Target, an N-acetyltransferase domain-containing protein from Desulfobulbaceae: MVAAVNFRPATPEDIPLLAGHHRMMFEEMRALNNTITPADSCCCPGRSITGSAHSPAQFLSAPVPDFDKLEASMRKKLSLQMADGSCIAWIAESDRPVASGGVSMISTVPVPEDPTLEIAFLHSVFTEKKMRNQGIASAILDRLLDHCRQKGIKRVQLNAGEAGRRVYRKKGFQALDGVMLCWL

Starting binder, a nanobody numbered sequentially along its chain: QVQLQESGGGLVQPGGSLRLSCAASGDIFSSTWMGWYRQAPGHQRELVAVKTSKDFTYYTESVKGRFTISRDNARKMVYLQMNSLKPEDTAVYYCNAYVYDKRTDDVYYNAYWGQGTQVTVSS

This is the structural model for those sequences.
């Protein structure tokens, strides 16, 4: 069943909403990682294997999250980059906003497959729990990817949470080995 | 200070064309979100089109293929070319800009609006 949901681009008046969704996405991801059920109690042997999707908080040197600073930094980023369009976002709404997602253009280095100097980084894809599994995130992704195509972007990257991986794979994303992180 | 002045409204027959202009003053036009809104009597103001300085462009569905937004950064102008006009396009059209304004740690934007220009489409 197609949900009665409308899609529109975000304007700067939506910055509080977008920053809030960005915060909620990370709060949910952290709560989920803190509540991972021990796999050794499962009747499925493969579930005892520790996944690579564990939160960075499992590392002793990882920063302690400050969600107030996260939200404030996101509002600052959005205020700077939505004005010129280097960051754009789309909103799904019914009687009120229920989902959003964004994409930012990032300067990078050329590679043999793509000699251009820009990538798109897809971020902040969040759908409220009651509205999930209705194709809303997929529709937001389509709009963000269409924008990237119109700009001639060849490479789109993201950090995938466990819940989003199926949707991203259907859009053509592949998990890449070799991404490394060092906390300084 | 950013100031916005619209021009180019008027009376036109169905199927006709108009070109709205918005002159922006101020030092930061190249970093400014620029858009057109419209408001018909008894209706809420609605977004019509947006164009940012880095070429994000959007049109509301009812005007796609008929309206074109463009920017002339050298002249600090934003235009809305309106073709194949219909009676339902009758409204006051407002030019709008959102300009980044750093104040303290609570970074935000300022919104600017023109006075509006009337577009009337009638036989």
């Amino acid at each position: 069943m197609v949900a009665a949901v409308n899609f529109r681009p975000a304007t700067p008046e939506d910055i509080p909403l977008l920053a809030g969704h960005h915060r909620m996405m990370f709060e949910e991801m952290r709560a989920l990682n803190n509540t991972i059920t021990p796999a050794d109690s499962c009747c499925c042997p493969g579930r005892s294997i520790t996944g690579s999707a564990h939160s960075p908080a499992q590392f002793l040197s990882a920063p302690v999250p400050d969600f107030d600073k996260l939200e404030a930094s996101m509002r600052k980023k959005l205020s700077l980059q939505m004005a010129d369009g280097s960051c754009i976002a789309w909103i799904a709404e019914s009687d009120r906003p229920v989902a959003s997602g964004g994409v930012s253009m990032i300067s990078t280095v050329p590679v043999p497959e793509d000699p251009t100097l820009e990538i798109a980084f897809l971020h902040s894809v969040f759908t409220e729990k009651k509205m999930r599994n209705q194709g809303i995130a997929s529709a937001i992704l389509d709009r963000l990817l269409d924008h990237c195509r119109q700009k001639g972007i060849k490479r789109v990257q993201l950090n995938a949470g466990e819940a989003g991986r199926r949707v991203y794979r259907k859009k053509g994303f592949q998990a890449l080995d070799g991404v490394m992180l060092c906390w300084l | 200070q950013v100031q916005l002045q619209e021009s180019g409204g008027g009376l036109v027959q169905p199927g006709g064309s108009l070109r709205l202009s918005c002159a922006a003053s101020g030092d930061i036009f190249s970093s400014t979100w620029m858009g057109w809104y419209r408001q018909a009597p008894g209706h809420q103001r609605e977004l019509v089109a947006v164009k940012t300085s880095k070429d994000f462009t959007y049109y509301t569905e009812s005007v796609k293929g008929r309206f074109t937004i463009s920017r002339d950064n050298a002249r600090k102008m934003v235009y809305l070319q309106m073709n194949s006009l219909k009676p339902e396009d009758t409204a006051v059209y407002y030019c709008n800009a959102y300009v980044y304004d750093k104040r303290t740690d609570d970074v935000y934007y300022n919104a600017y609006w023109g006075q509006g220009t009337q577009v009337t489409v009638s036989s």

The site includes the target's P9–E13 stretch, its helix and loop from K76 to G85, and nearby I88, W90, H147 and K151. Every structure and outcome here is computed, with nothing measured in a lab. All mutations are in the binder, and each round builds on, and is compared with, the best design so far.

Q: How does W33→I, in CDR1, alter the interaction?

A: It is predicted to be greatly diminished. W33 lies against target T11, P12 and A83, with a backbone hydrogen bond to A83. With isoleucine, no reliable complex emerges, suggesting that this patch needs the broad indole ring.

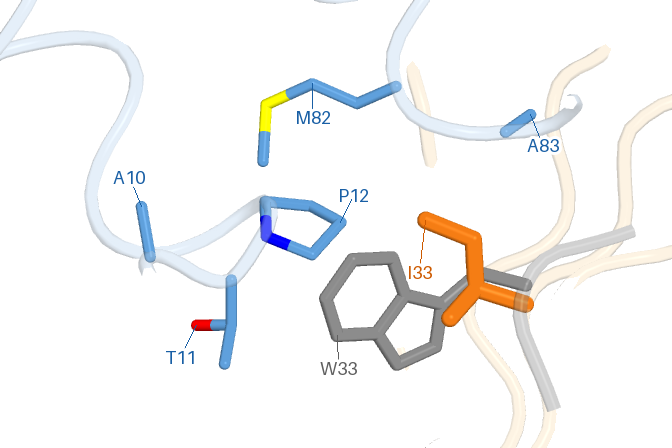
W33→I near target T11, P12 and A83, with the old side chain gray, the new one orange and target residues blue. Only one of the repeated predictions is pictured each time, with dashes for its possible hydrogen bonds; a bond that most other predictions lack is treated as absent in the text.

Q: How would you describe the impact of W33→V + F56→T + N110→D on binding?

A: Strongly negative, by prediction. The binder's placement becomes uncertain. In CDR2, F56 had covered target I88 and H147, while CDR3's N110 had no lasting contact. Given the first round, losing the tryptophan could be enough.

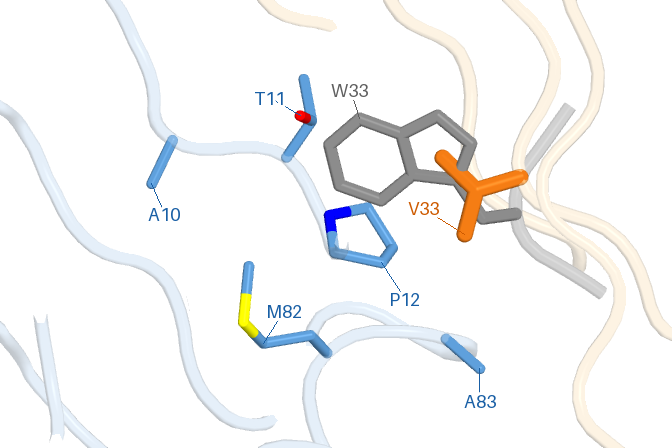
W33→V near target T11, P12 and A83.

Q: Does K54→L + F56→M, in CDR2, compromise binding?

A: Yes, severely, as modelled. K54's backbone had hydrogen-bonded to target D84 and K151, and no convincing arrangement remains. Losing the charge or the neighboring ring could be responsible.

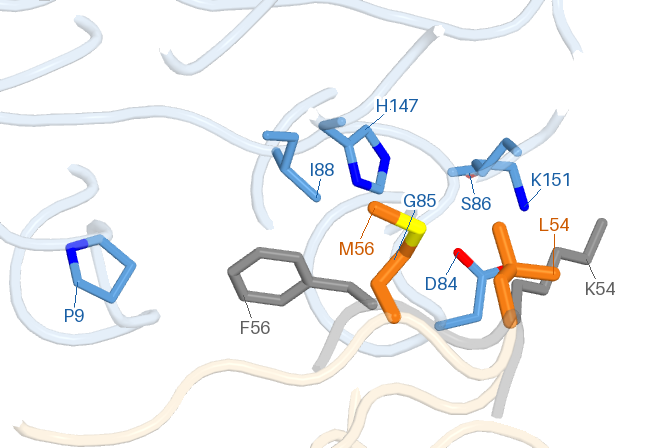
K54→L + F56→M, overlaid on the earlier pose, near target D84, I88 and H147.

Q: What does K54→A + Y108→F + Y109→Q do to the interaction?

A: It is predicted to weaken it. A54 keeps the backbone bond to target D84, and CDR3 position 108 stays peripheral. Q109 gives up tyrosine's contacts with target P12, E13 and I15, a plausible but unisolated cause.

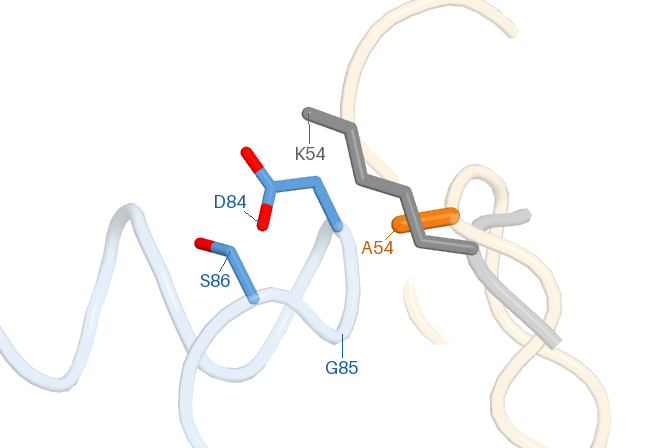
K54→A beside target D84, G85 and S86.

Q: What impact does M34→N, in CDR1, have on binding?

A: A positive one, in the prediction, so it is carried forward. Neither residue touches the target consistently, and the contacts do not explain the gain.

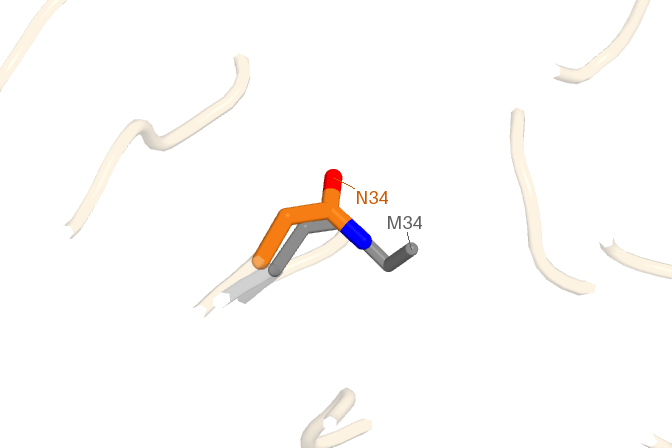
M34→N, with no target residue close enough to draw.

Q: Is binding compromised by S53→V + K54→R + Y58→L, in CDR2?

A: Yes, the predicted loss is large. S53 had grazed target D84, and Y58 had rested on target P9 and W90. The variant has no dependable pose, and blame cannot be divided.

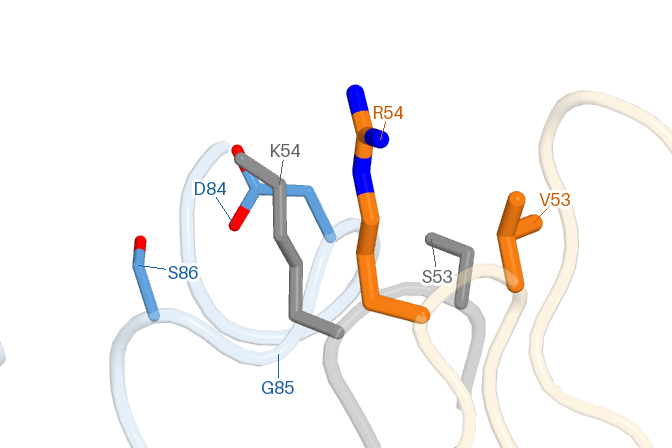
S53→V + K54→R beside target D84, G85 and S86.

Q: How does K54→R + F56→D + Y100→F change the interaction?

A: It is computed to be enhanced, and all three are kept. The binder shifts. R54 forms a salt bridge with target E118 and hydrogen-bonds to target D84's backbone. D56 trades aromatic packing for a salt bridge with target K151. In CDR3, position 100 moves from target S79 and L80 to P12, M82 and A83, while binder W33 now bonds to target M82's backbone. Matched charges and a ring free of its hydroxyl may both help, though no mutation is isolated.

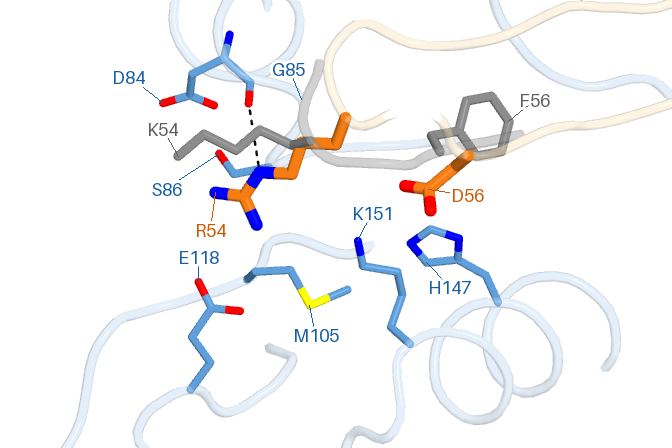
K54→R + F56→D near target D84, E118, H147 and K151.

Q: How would you describe the effect of Y109→R, in CDR3?

A: Very negative for predicted binding. Tyrosine sits against target P12, whereas arginine finds no steady partner, and binder V107 loses target L80. A flexible, charged chain probably cannot replace a flat ring against proline.

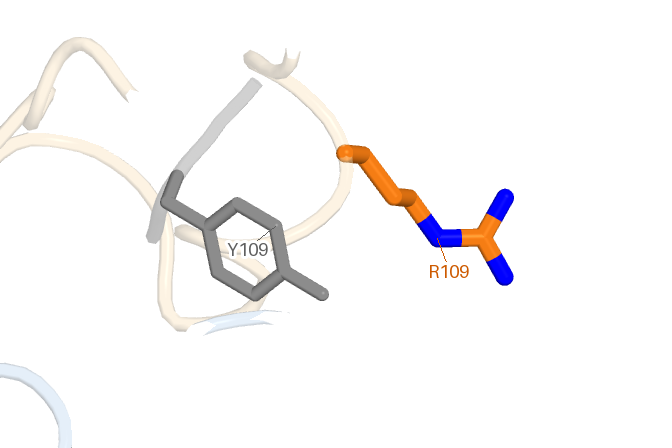
Y109→R, with the old binder overlaid on the new pose and no target residue close enough to draw.

Q: Does Y58→R compromise binding?

A: Yes, heavily, according to the model. Y58 now contacts target P9, I88, W90 and H147, hydrogen-bonding to the last. Arginine retains only P9 and I88, and binder W33 and S53 lose their bonds to target M82's backbone. A charge seems ill suited to this largely nonpolar patch.

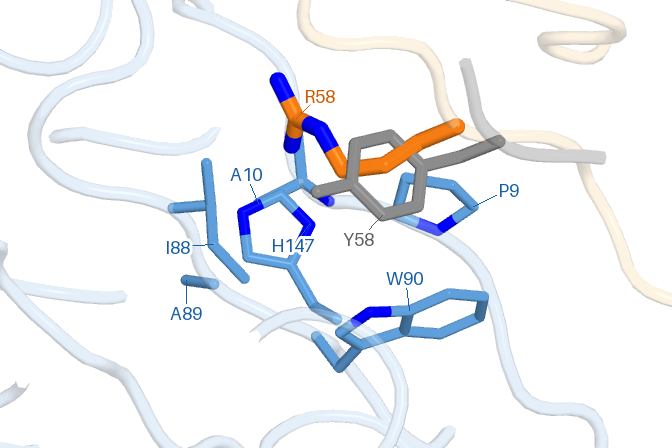
Y58→R among target P9, I88, W90 and H147.

Q: How does Y109→F alter the interaction?

A: The predicted interaction is essentially unchanged, and tyrosine stays. Phenylalanine still meets target P12 and also touches E13, suggesting that the ring matters more than the hydroxyl.

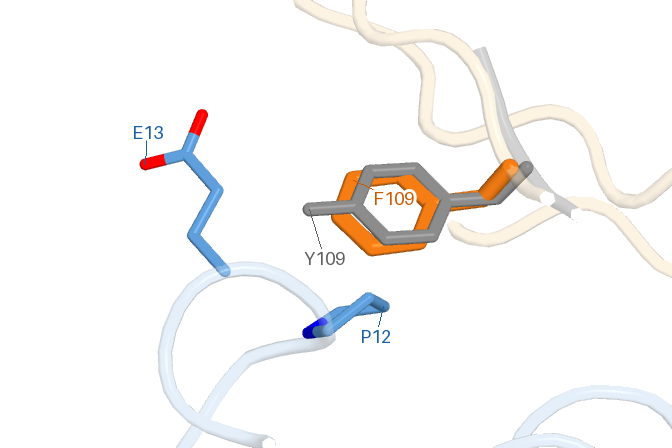
Y109→F beside target P12 and E13.

Q: What is the impact of Y58→R + D105→Q on binding?

A: Sharply negative, as computed. R58 again misses target W90 and H147, and CDR3 position 105 loses its glancing contact with target K76. The arginine was already costly alone, and glutamine does not rescue it.

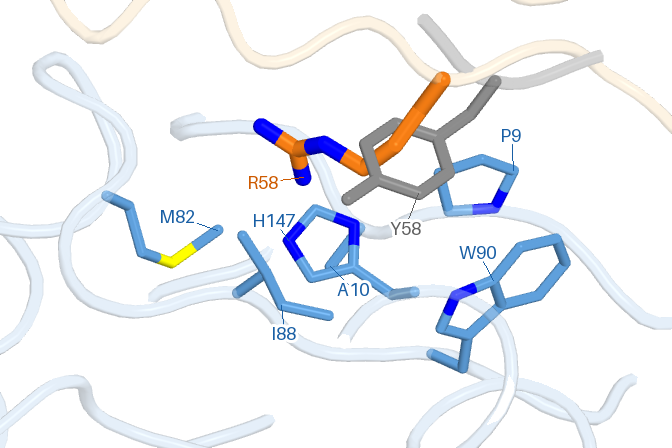
Y58→R near target P9, I88, W90 and H147.

Q: Does Y98→R, in CDR3, compromise binding?

A: Yes, a steep decline is predicted. Y98 lies along target T11, P12 and E13 and hydrogen-bonds to E13. Arginine could in principle pair with that glutamate, yet no trustworthy pose results. The ring's fit probably matters more than an opposite charge.

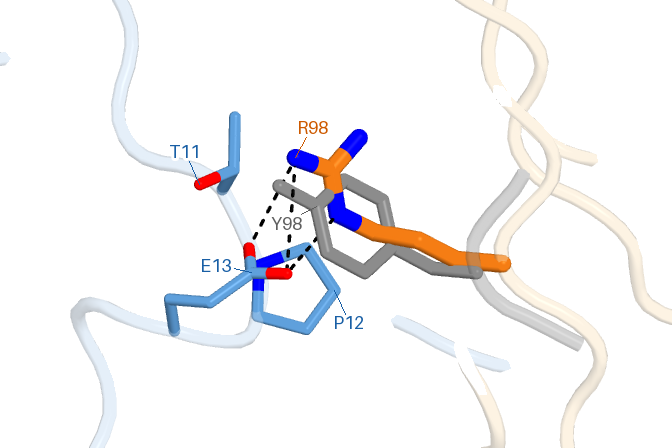
Y98→R near target T11, P12 and E13.

Q: How does D56→Y + Y58→W + D105→E affect the interaction?

A: It is much diminished in the model, and the binder shifts. Y56 touches target G85, I88 and H147 but forfeits the K151 salt bridge. W58 keeps target P9 and W90 while losing I88 and H147, and E105 remains marginal. The lost charge pair or the added bulk may be at fault.

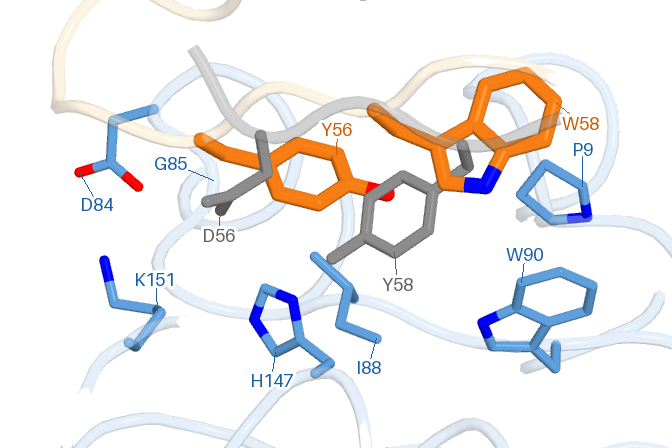
D56→Y + Y58→W near target P9, W90, H147 and K151.

Q: How would you describe the impact of D56→T + F100→Y?

A: Strongly negative for expected binding. T56 bonds to target G85's backbone in place of the K151 salt bridge, and Y100 returns to target S79 and L80. Binder W33 slips back from target M82 to A83. One or both of D56 and F100 appear to sustain the newer pose.

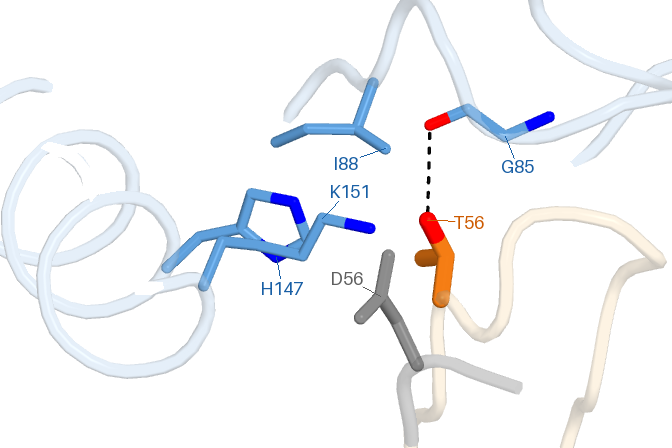
D56→T near target G85, H147 and K151.

Q: Does T57→S + Y58→L, in CDR2, compromise binding?

A: No, it is a large predicted improvement, and both are kept. Position 57 has no lasting target contact either way. L58 gives up target H147 but retains P9, I88 and W90, whose nonpolar surfaces may suit a compact hydrophobe, although the serine could contribute. R54 and L58 now coexist, which casts suspicion on S53→V in the sixth round, though that background differed.

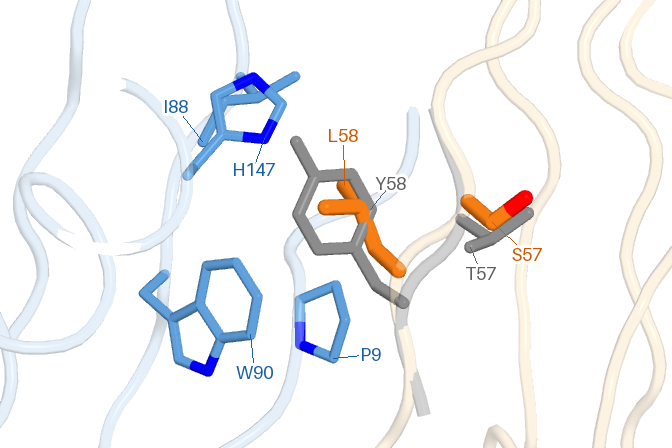
T57→S + Y58→L near target P9, I88, W90 and H147.

Q: What does W33→E + L58→I do to the interaction?

A: It is predicted to weaken it drastically, leaving no credible complex. Glutamate puts a charge where the indole met target T11, P12 and M82. Earlier W33 replacements also fared badly, so isoleucine's effect at the target's P9, I88 and W90 patch remains unknown.

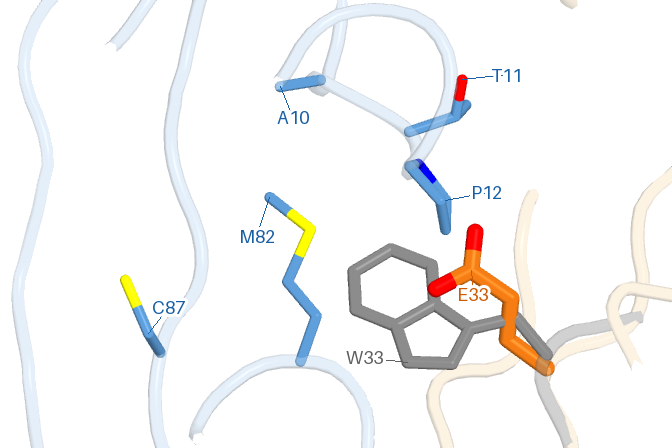
W33→E, overlaid on the earlier pose, near target T11, P12 and M82.

The best design overall carries M34→N + K54→R + F56→D + T57→S + Y58→L + Y100→F. It has a confidently modelled interface and is predicted to bind far better than the start.

Final sequence: QVQLQESGGGLVQPGGSLRLSCAASGDIFSSTWNGWYRQAPGHQRELVAVKTSRDDSLYTESVKGRFTISRDNARKMVYLQMNSLKPEDTAVYYCNAYVFDKRTDDVYYNAYWGQGTQVTVSS

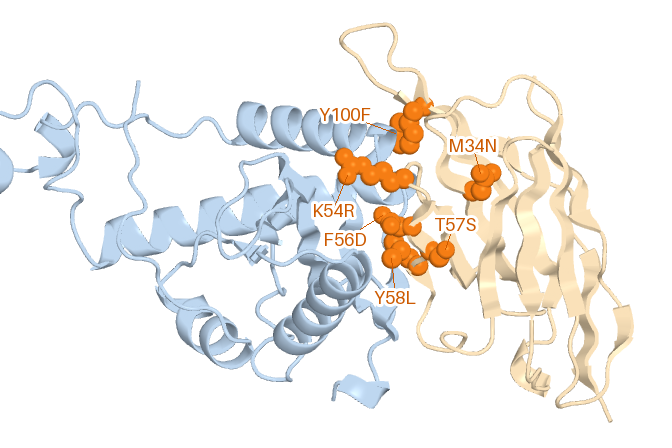
The final complex, with the target pale blue, the binder pale orange and changed side chains as orange spheres.

For this target, the predictions favor aromatic rings around its P12: binder W33, Y98, F100 and either tyrosine or phenylalanine at 109. They favor leucine at binder position 58, alongside S57, against target P9, I88 and W90. Binder S53 supplies hydrogen bonds to the backbone of target M82, A83 and G85. The preferred design also matches charges, pairing binder R54, D56 and framework E61 with target E118, K151 and R143 respectively, and keeps N34 for an unexplained benefit. The predictions argue against replacing W33, placing arginine at 58, 98 or 109, and making combined changes that sacrifice the D56 salt bridge.